A nanobody against Bacteroidota sigma-70

A glycine, with no side chain to shield its backbone, lies in a loop of the site studied here on RNA polymerase subunit sigma-70 from Bacteroidota. The structures and binding effects described below are computed predictions, not measurements.

Target sequence: MYAMTKEEKQKRFTLFLKEHQGIIRKLCRGYSNNVEDFEDNVQEVHYQLWKSIDRFEERSSAGTWVYRLTLNVCLYNLSKRKKRVDYPMEGKVVTELADAKHEFFREDGPVRILYDSIALLKPIERTIIMLYLEKKEHAVIAEVVGLSVSNVGVKVNRIKKKLKEIVNERLAGNVE

Starting nanobody: EVQLVESGGGLVQAGGSLRLSCVASGITGDLDEMAWYRQPPGNERDWVATIDGDDINYADSVKGRFTVSRDNAKNTLYLQMNSLEPEDTATYYCWDWDREIWGQGTLVTVSS

Predicted complex (target, then binder):
């Protein structure tokens, strides 16, 4: 049994984050309604990655493993936040969260509209489209979400059409 | 309130079989995009299988041994586990993509 020193583990972790932090943050962005949720998701992914990096098996690519781990964190927290919504806090929270989210992420209008539109998709659809927009091949997406490659292809086409309609409706909502 | 409750876990000898159930309550409509995950002691939650209509996929480690099925009349997702190995020891969870909920989990222990 090979035992990695703390310094070796930390070095491996740092290099791993350098390579994958961009997609980690983008996936977390798609599942977060405000800065607190976003930072909580990213921090939890980093913790789980640190805890698990010694046990990573080389049978799947490092990228696919990271995407699954990130997705699992985001889905767990999404489920918890859904339970909080079932116990209502405030009727105006959704509108104010959207405004704070836009300002916090320093996103211009088109990027904000895109993320707001993605947030209206089902969770599996969000993961699929975010990985697609990151130029991941359908086979990688399929492995991450546990679907066939052909099913991913069908869903990508449907999601693109759905997202276009949502964006168009939001643009139309700005003009009576 | 929408809930998923897993059952059917327990202690079983290697080579044995178990059938897990995931019963959904408080739902409208059918179960659709569903998945099974498992969390071995001290490890992260791992994907086991997904069912989406007729598209059923399994992790390589369980392919050929595990079978997913669904009975929408009973709002139940099943995982039939055959030829169990000690490495299958974990808490098993069902996940509903559409309703965005996890079950509470059921423990499977496979002894050698």
């Amino acid at each position: 049994m090979y035992a990695m020193t703390k310094e070796e583990k930390q070095k491996r972790f740092t290099l791993f984050l350098k390579e994958h932090q961009g997609i980690i943050r983008k996936l977390c962005r798609g599942y977060s309604n405000n800065v607190e949720d976003f930072e909580d998701n990213v921090q939890e992914v980093h913790y789980q990655l640190w805890k698990s990096i010694d046990r990573f098996e080389e049978r799947s690519s490092a990228g696919t493993w990271v995407y699954r781990l990130t997705l699992n964190v985001c889905l767990y927290n999404l489920s918890k936040r859904k339970k909080r919504v079932d116990y209502p806090m405030e009727g105006k929270v959704v509108t104010e969260l959207a405004d704070a989210k836009h300002e916090f992420f320093r996103e211009d209008g088109p990027v904000r509209i895109l993320y707001d539109s993605i947030a209206l998709l089902k969770p599996i659809e969000r993961t699929i489209i975010m990985l697609y927009l990151e130029k991941k091949e359908h086979a990688v997406i399929a492995e991450v979400v546990g679907l066939s490659v052909s099913n991913v292809g069908v869903k990508v086409n449907r999601i693109k059409k759905k997202l276009k309609e949502i964006v168009n409706e939001r643009l139309a909502g700005n003009v009576e | 309130e929408v809930q998923l409750v897993e059952s059917g876990g327990g202690l079983v000898q290697a080579g044995g079989s178990l059938r897990l159930s995931c019963v959904a309550s408080g739902i409208t409509g059918d179960l659709d995009e569903m998945a099974w995950y498992r969390q071995p002691p001290g490890n992260e939650r791992d994907w086991v299988a997904t069912i989406d209509g007729d598209d059923i996929n399994y992790a390589d480690s369980v392919k050929g041994r595990f079978t997913v099925s669904r009975d929408n009349a009973k709002n139940t997702l099943y995982l039939q586990m055959n030829s169990l190995e000690p490495e299958d020891t974990a808490t098993y969870y069902c996940w509903d993509w559409d309703r965005e909920i996890w079950g509470q989990g059921t423990l499977v222990t496979v002894s050698s």

Numbering runs sequentially along each chain and follows no antibody scheme. The glycine is the target's G146, and the site also includes the nonpolar L75, P123, I124 and L147 and the basic K122 and K155. Each round alters the template, the best nanobody so far, and is judged against it. Substitutions are always in the nanobody, and the residues they contact belong to the target.

1. The first round combines D55->Y in CDR2 with D98->V and R99->K in CDR3. D55 hydrogen-bonds to the target's S148 and N151, D98 forms a salt bridge with K122, and R99 grazes K82. Predicted affinity decreases sharply, and the starting design remains the template. The variant has no reliable modelled position on the target. A bulky ring may fit poorly at the small polar site of D55, but the three effects cannot be separated.

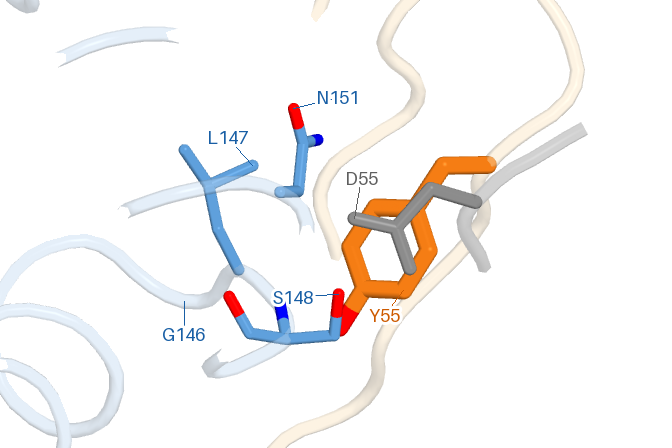
D55->Y near target G146, L147, S148 and N151, with the old side chain gray, the new one orange and the target's residues blue. Dashes in these pictures mark polar contacts in a single prediction; the text follows the consensus of the predictions, so the two can differ.

2. E33->F alters a CDR1 glutamate that forms salt bridges with the target's K122 and K155. The substitution is predicted to be helpful, and F33 enters the template. The ring rests against I124, L147 and K155. Covering this nonpolar surface is probably worth more than the two ion pairs, which must compete with water.

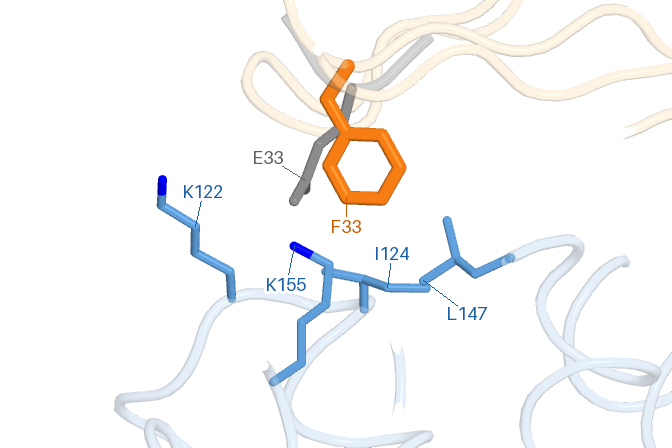
E33->F with target K122, I124, L147 and K155.

3. T50->I, D52->F and E100->R come together. In CDR2, T50 hydrogen-bonds to the backbone of the target's G146, while D52 hydrogen-bonds to N151 and pairs with K155; in CDR3, E100 lies against P123. The combination is predicted to be very harmful and is dropped. No dependable complex emerges. Plausibly, F52 leaves two polar target groups without a partner, and R100 brings positive charge to an already basic surface.

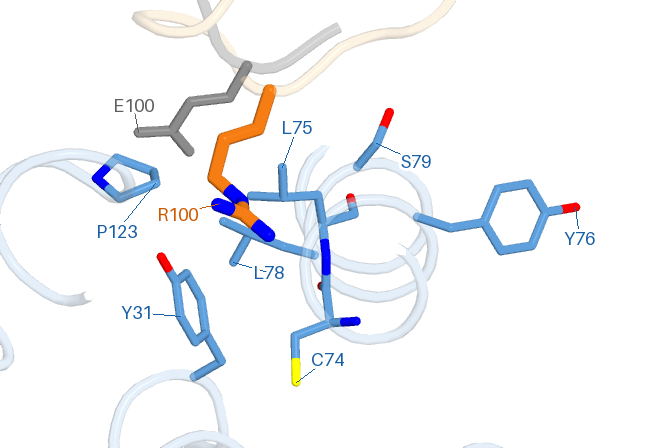
E100->R, overlaid on the template's pose, near target L75, L78, S79 and P123.

4. This round makes F33->R, W95->F and D98->N. F33 covers the target's I124, L147 and K155, W95 in CDR3 leans on L75, and D98 pairs with K122. A large decrease in predicted affinity leaves the template as it was. The variant's placement is uncertain, but an arginine near two target lysines may be repelled, and the smaller F95 may cover L75 less well.

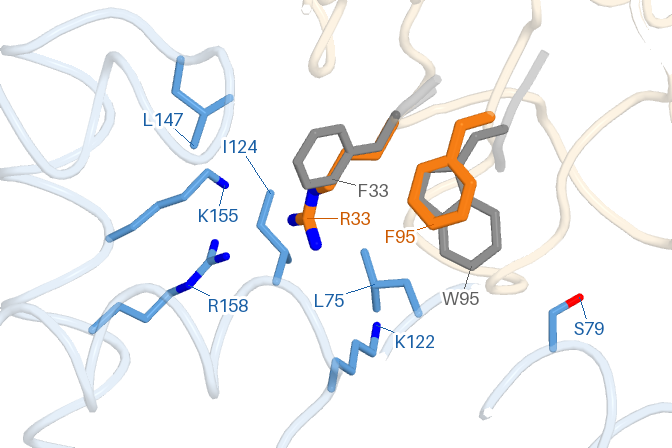
F33->R and W95->F with target L75, K122, I124, L147 and K155.

5. D52->Q and D55->H replace two CDR2 aspartates. Both hydrogen-bond to the target's N151, with D52 also reaching K155 and D55 reaching S148. Predicted affinity decreases steeply, so neither is kept. The new contacts cannot be modelled with confidence. Both replacements remain polar, which suggests that polarity alone is insufficient and that short reach or negative charge matters here.

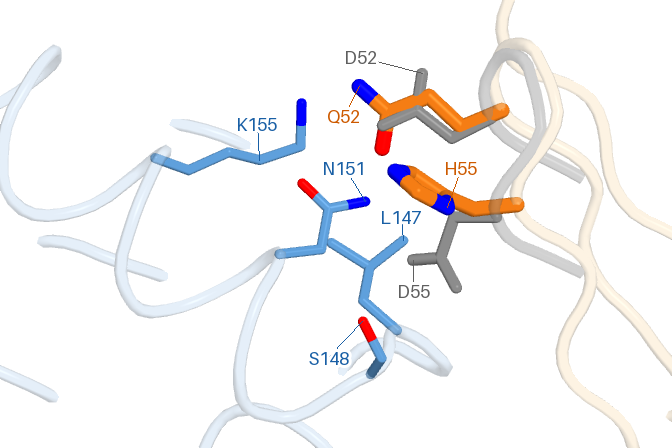
D52->Q and D55->H, overlaid on the template's pose, near target L147, S148, N151 and K155.

6. F33->W is paired with D55->G. The phenylalanine sits on the target's I124, L147 and K155, and the aspartate bonds to S148 and N151. Together they are predicted to be strongly harmful and are discarded. No convincing binding arrangement is found. Tryptophan may be too large for the space, or glycine may cost CDR2 both polar contact and rigidity.

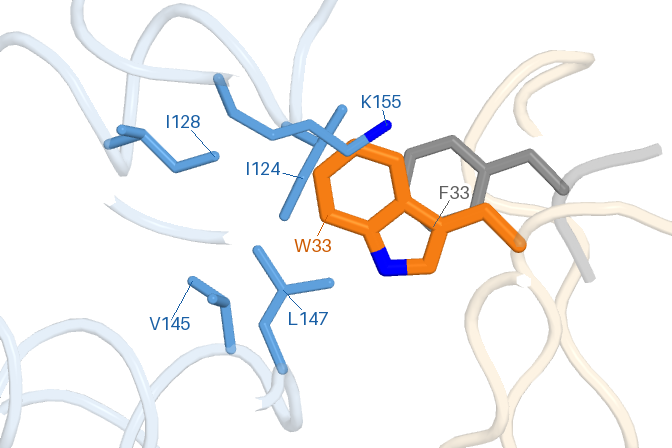
F33->W with target I124, I128, V145, L147 and K155.

7. CDR3 receives D98->E, E100->I and I101->D. Beforehand, D98 pairs with the target's K122, E100 rests on P123, and I101 only brushes S79. The template stands, because predicted affinity decreases greatly. The variant cannot be placed reliably, and the old contacts do not explain so large a loss. Exchanging acidic and nonpolar character at adjacent positions might disturb the loop's shape.

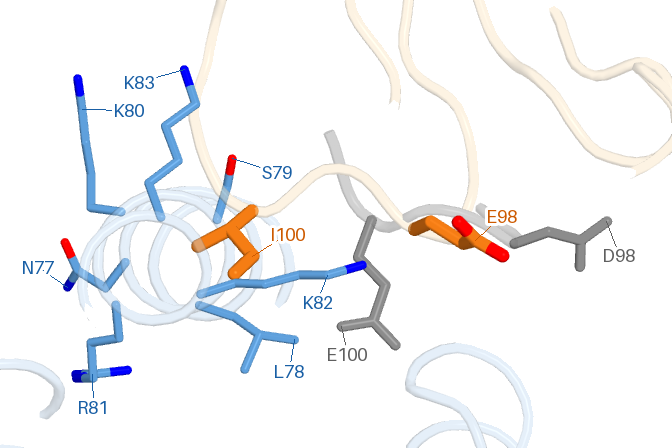
E100->I and D98->E, overlaid on the template's pose, near target L78, S79, R81 and K82.

8. Next come D52->Q, N57->L and E100->S. D52 engages the target's N151 and K155, N57 in CDR2 lies against L147, and E100 touches P123. This set is predicted to be very harmful and is not carried forward. Its binding geometry is unresolved. D52->Q is shared with round 5, casting suspicion on the loss of that aspartate, though neither round isolates it.

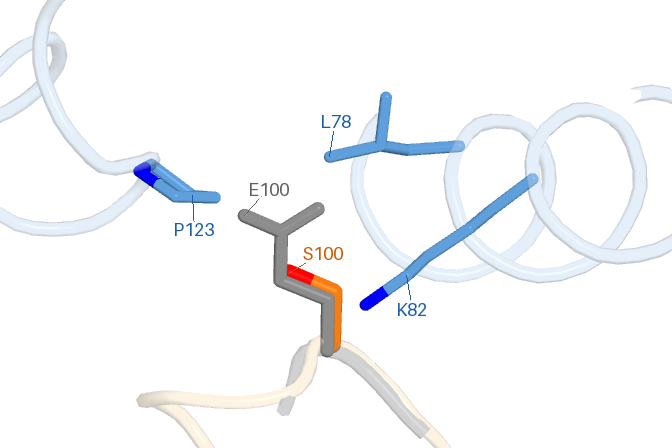
E100->S, overlaid on the template's pose, near target L78, K82 and P123.

9. F33->I and T50->I act on the ring covering the target's I124, L147 and K155 and on the threonine bonded to the G146 backbone. Predicted affinity increases, and both isoleucines join the template. I33 contacts only I124, while I50 lies against G146, whose lack of a side chain presumably allows close approach. Elsewhere, the nanobody's D32 and D46 gain salt bridges with the target's K122 and R68. Its W47 gains a hydrogen bond to the E143 backbone, and its D55 loses one to the S148 backbone. The benefit may therefore reflect a reseating of the whole nanobody. T50->I, also present in round 3, is evidently acceptable in this setting.

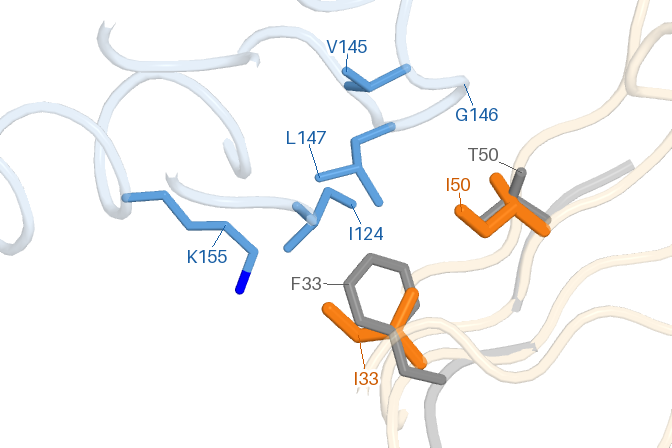
F33->I and T50->I with target I124, V145, G146, L147 and K155.

10. The substitutions are I33->L, I56->K and W97->D. I33 touches the target's I124, I56 in CDR2 has no lasting contact, and W97 in CDR3 spreads over L71, L75, P123 and I124. The trio is predicted to be helpful and becomes the template. L33 still meets I124, and K56 has no steady partner. D97 stays against P123 and I124 and hydrogen-bonds to the I124 backbone. The nanobody's W95 now reaches P123, while its W47 loses the bond to E143 and its D55 no longer packs against N151. Aspartates often cap free backbone NH groups at the start of a helix, which may be the gain here, although the credit cannot be divided.

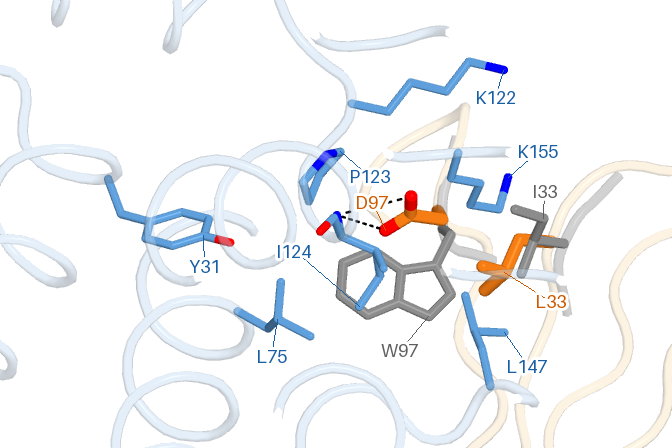
W97->D and I33->L with target L75, K122, P123, I124 and L147.

11. D52->L accompanies E100->N. D52 still bonds to the target's N151 and K155, and E100 now pairs with R126 as well as touching P123. Predicted affinity decreases markedly, and the pair is set aside. No trustworthy complex is obtained. Two salt bridges are removed at once, but the recurrence of a large loss whenever D52 is replaced makes it the likelier cause.

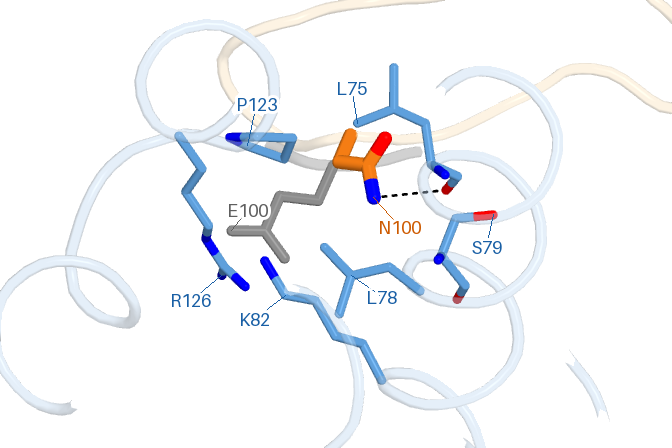
E100->N with target L75, L78, K82, P123 and R126.

12. D32->E and D98->E each lengthen an acid by one methylene group. D32 in CDR1 no longer has a steady partner, whereas D98 lies against the target's K122 and forms a salt bridge with it. The pair is predicted to be harmless but offers no clear gain, so the template is unchanged. E32 has no steady contact either, and E98 keeps both interactions. The flexible lysine probably accommodates either length, which points to positions 100 and 101 for the loss in round 7.

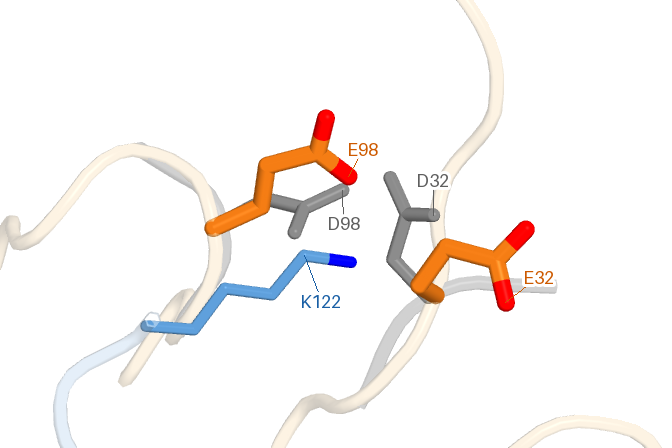
D98->E and D32->E with target K122.

13. D55->N, D98->S and E100->G remove three negative charges. D55 hydrogen-bonds to the target's N151, D98 pairs with K122, and E100 contacts P123 and R126. Predicted affinity is essentially unchanged, and the template is retained. Only glancing contacts remain: N55 with N151, S98 with K122, and G100 with S79, K82 and P123. These three acids appear dispensable in this template, perhaps because their interactions are exposed to water. That strengthens the case for D52 as the cause in round 11.

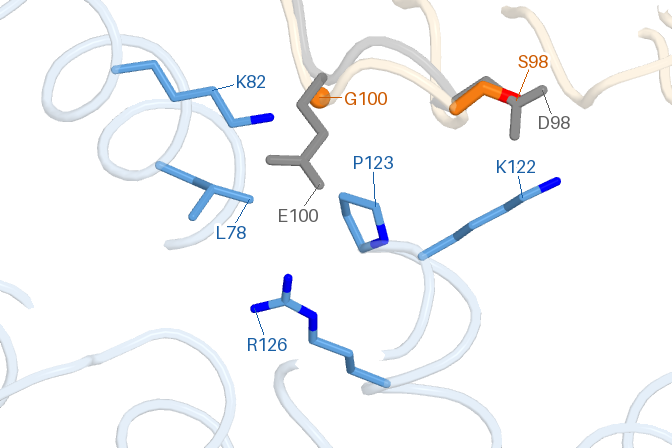
E100->G and D98->S with target L78, K82, K122, P123 and R126.

14. L33->F alone replaces the leucine resting on the target's I124. The substitution is predicted to be severely harmful, and leucine stays. The variant has no well-defined placement, although phenylalanine was favored over glutamate in round 2. The template has since acquired I50, K56 and D97, and the adjusted interface may no longer leave room for a ring.

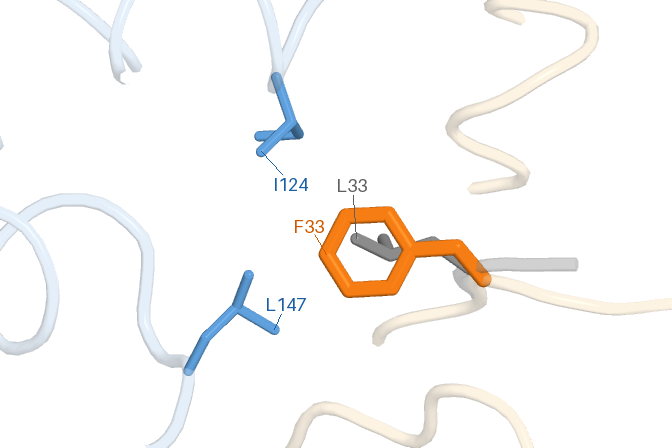
L33->F, overlaid on the template's pose, near target I124 and L147.

15. L33->Y exchanges the same leucine, in contact with the target's I124, for tyrosine. Predicted affinity decreases by a wide margin, and the template is kept. The complex is again uncertain. Since phenylalanine fares similarly, the likely problem is the ring's size or shape more than the hydroxyl.

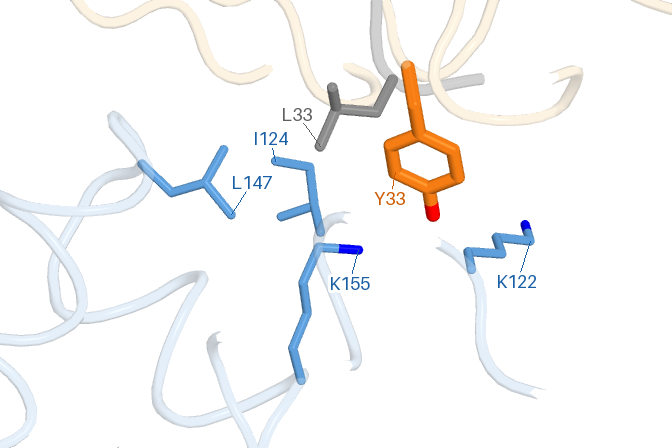
L33->Y, overlaid on the template's pose, near target K122, I124, L147 and K155.

The best design overall comes from round 10 and differs from the start by E33->L, T50->I, I56->K and W97->D. Its interface is modelled with confidence, and its predicted affinity is far higher than that of the starting nanobody.

Final nanobody: EVQLVESGGGLVQAGGSLRLSCVASGITGDLDLMAWYRQPPGNERDWVAIIDGDDKNYADSVKGRFTVSRDNAKNTLYLQMNSLEPEDTATYYCWDDDREIWGQGTLVTVSS

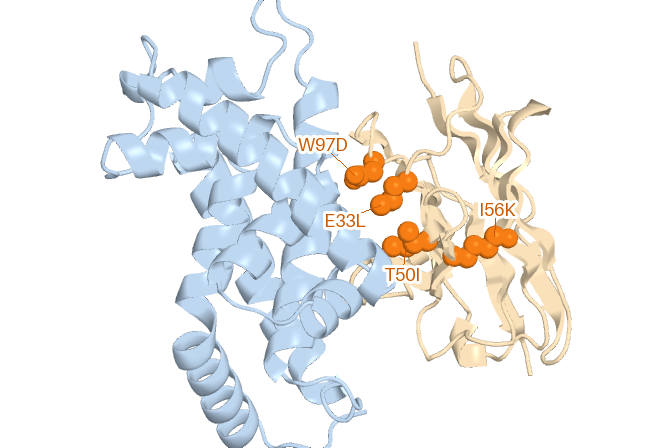
The final complex, with the target pale blue, the nanobody pale orange and the side chains that differ from the start as orange spheres.

For this target, the predictions favor an aliphatic side chain at nanobody position 33 against the target's I124, isoleucine at 50 over G146, and aspartate at 97 bonded to the I124 backbone, though the latter two are never tested alone. They also favor keeping D52 opposite N151 and K155, since every variant lacking it fares poorly, always alongside other changes.

The nanobody's W95 and W102 cover the target's L75, and N57 lies along G146 and L147. Framework residues 43 to 47 contact S52, R55, R68, N72 and the stretch from V144 to G146. These are best preserved, although their individual worth is untested. Nanobody positions 55, 98 and 100 can give up their charges together, accepting asparagine, serine and glycine respectively. The changes to avoid are replacing D52, placing a ring at 33 once I50 and D97 are present and, more tentatively, putting a bulky residue at 55 or adding positive charge beside the target's lysines.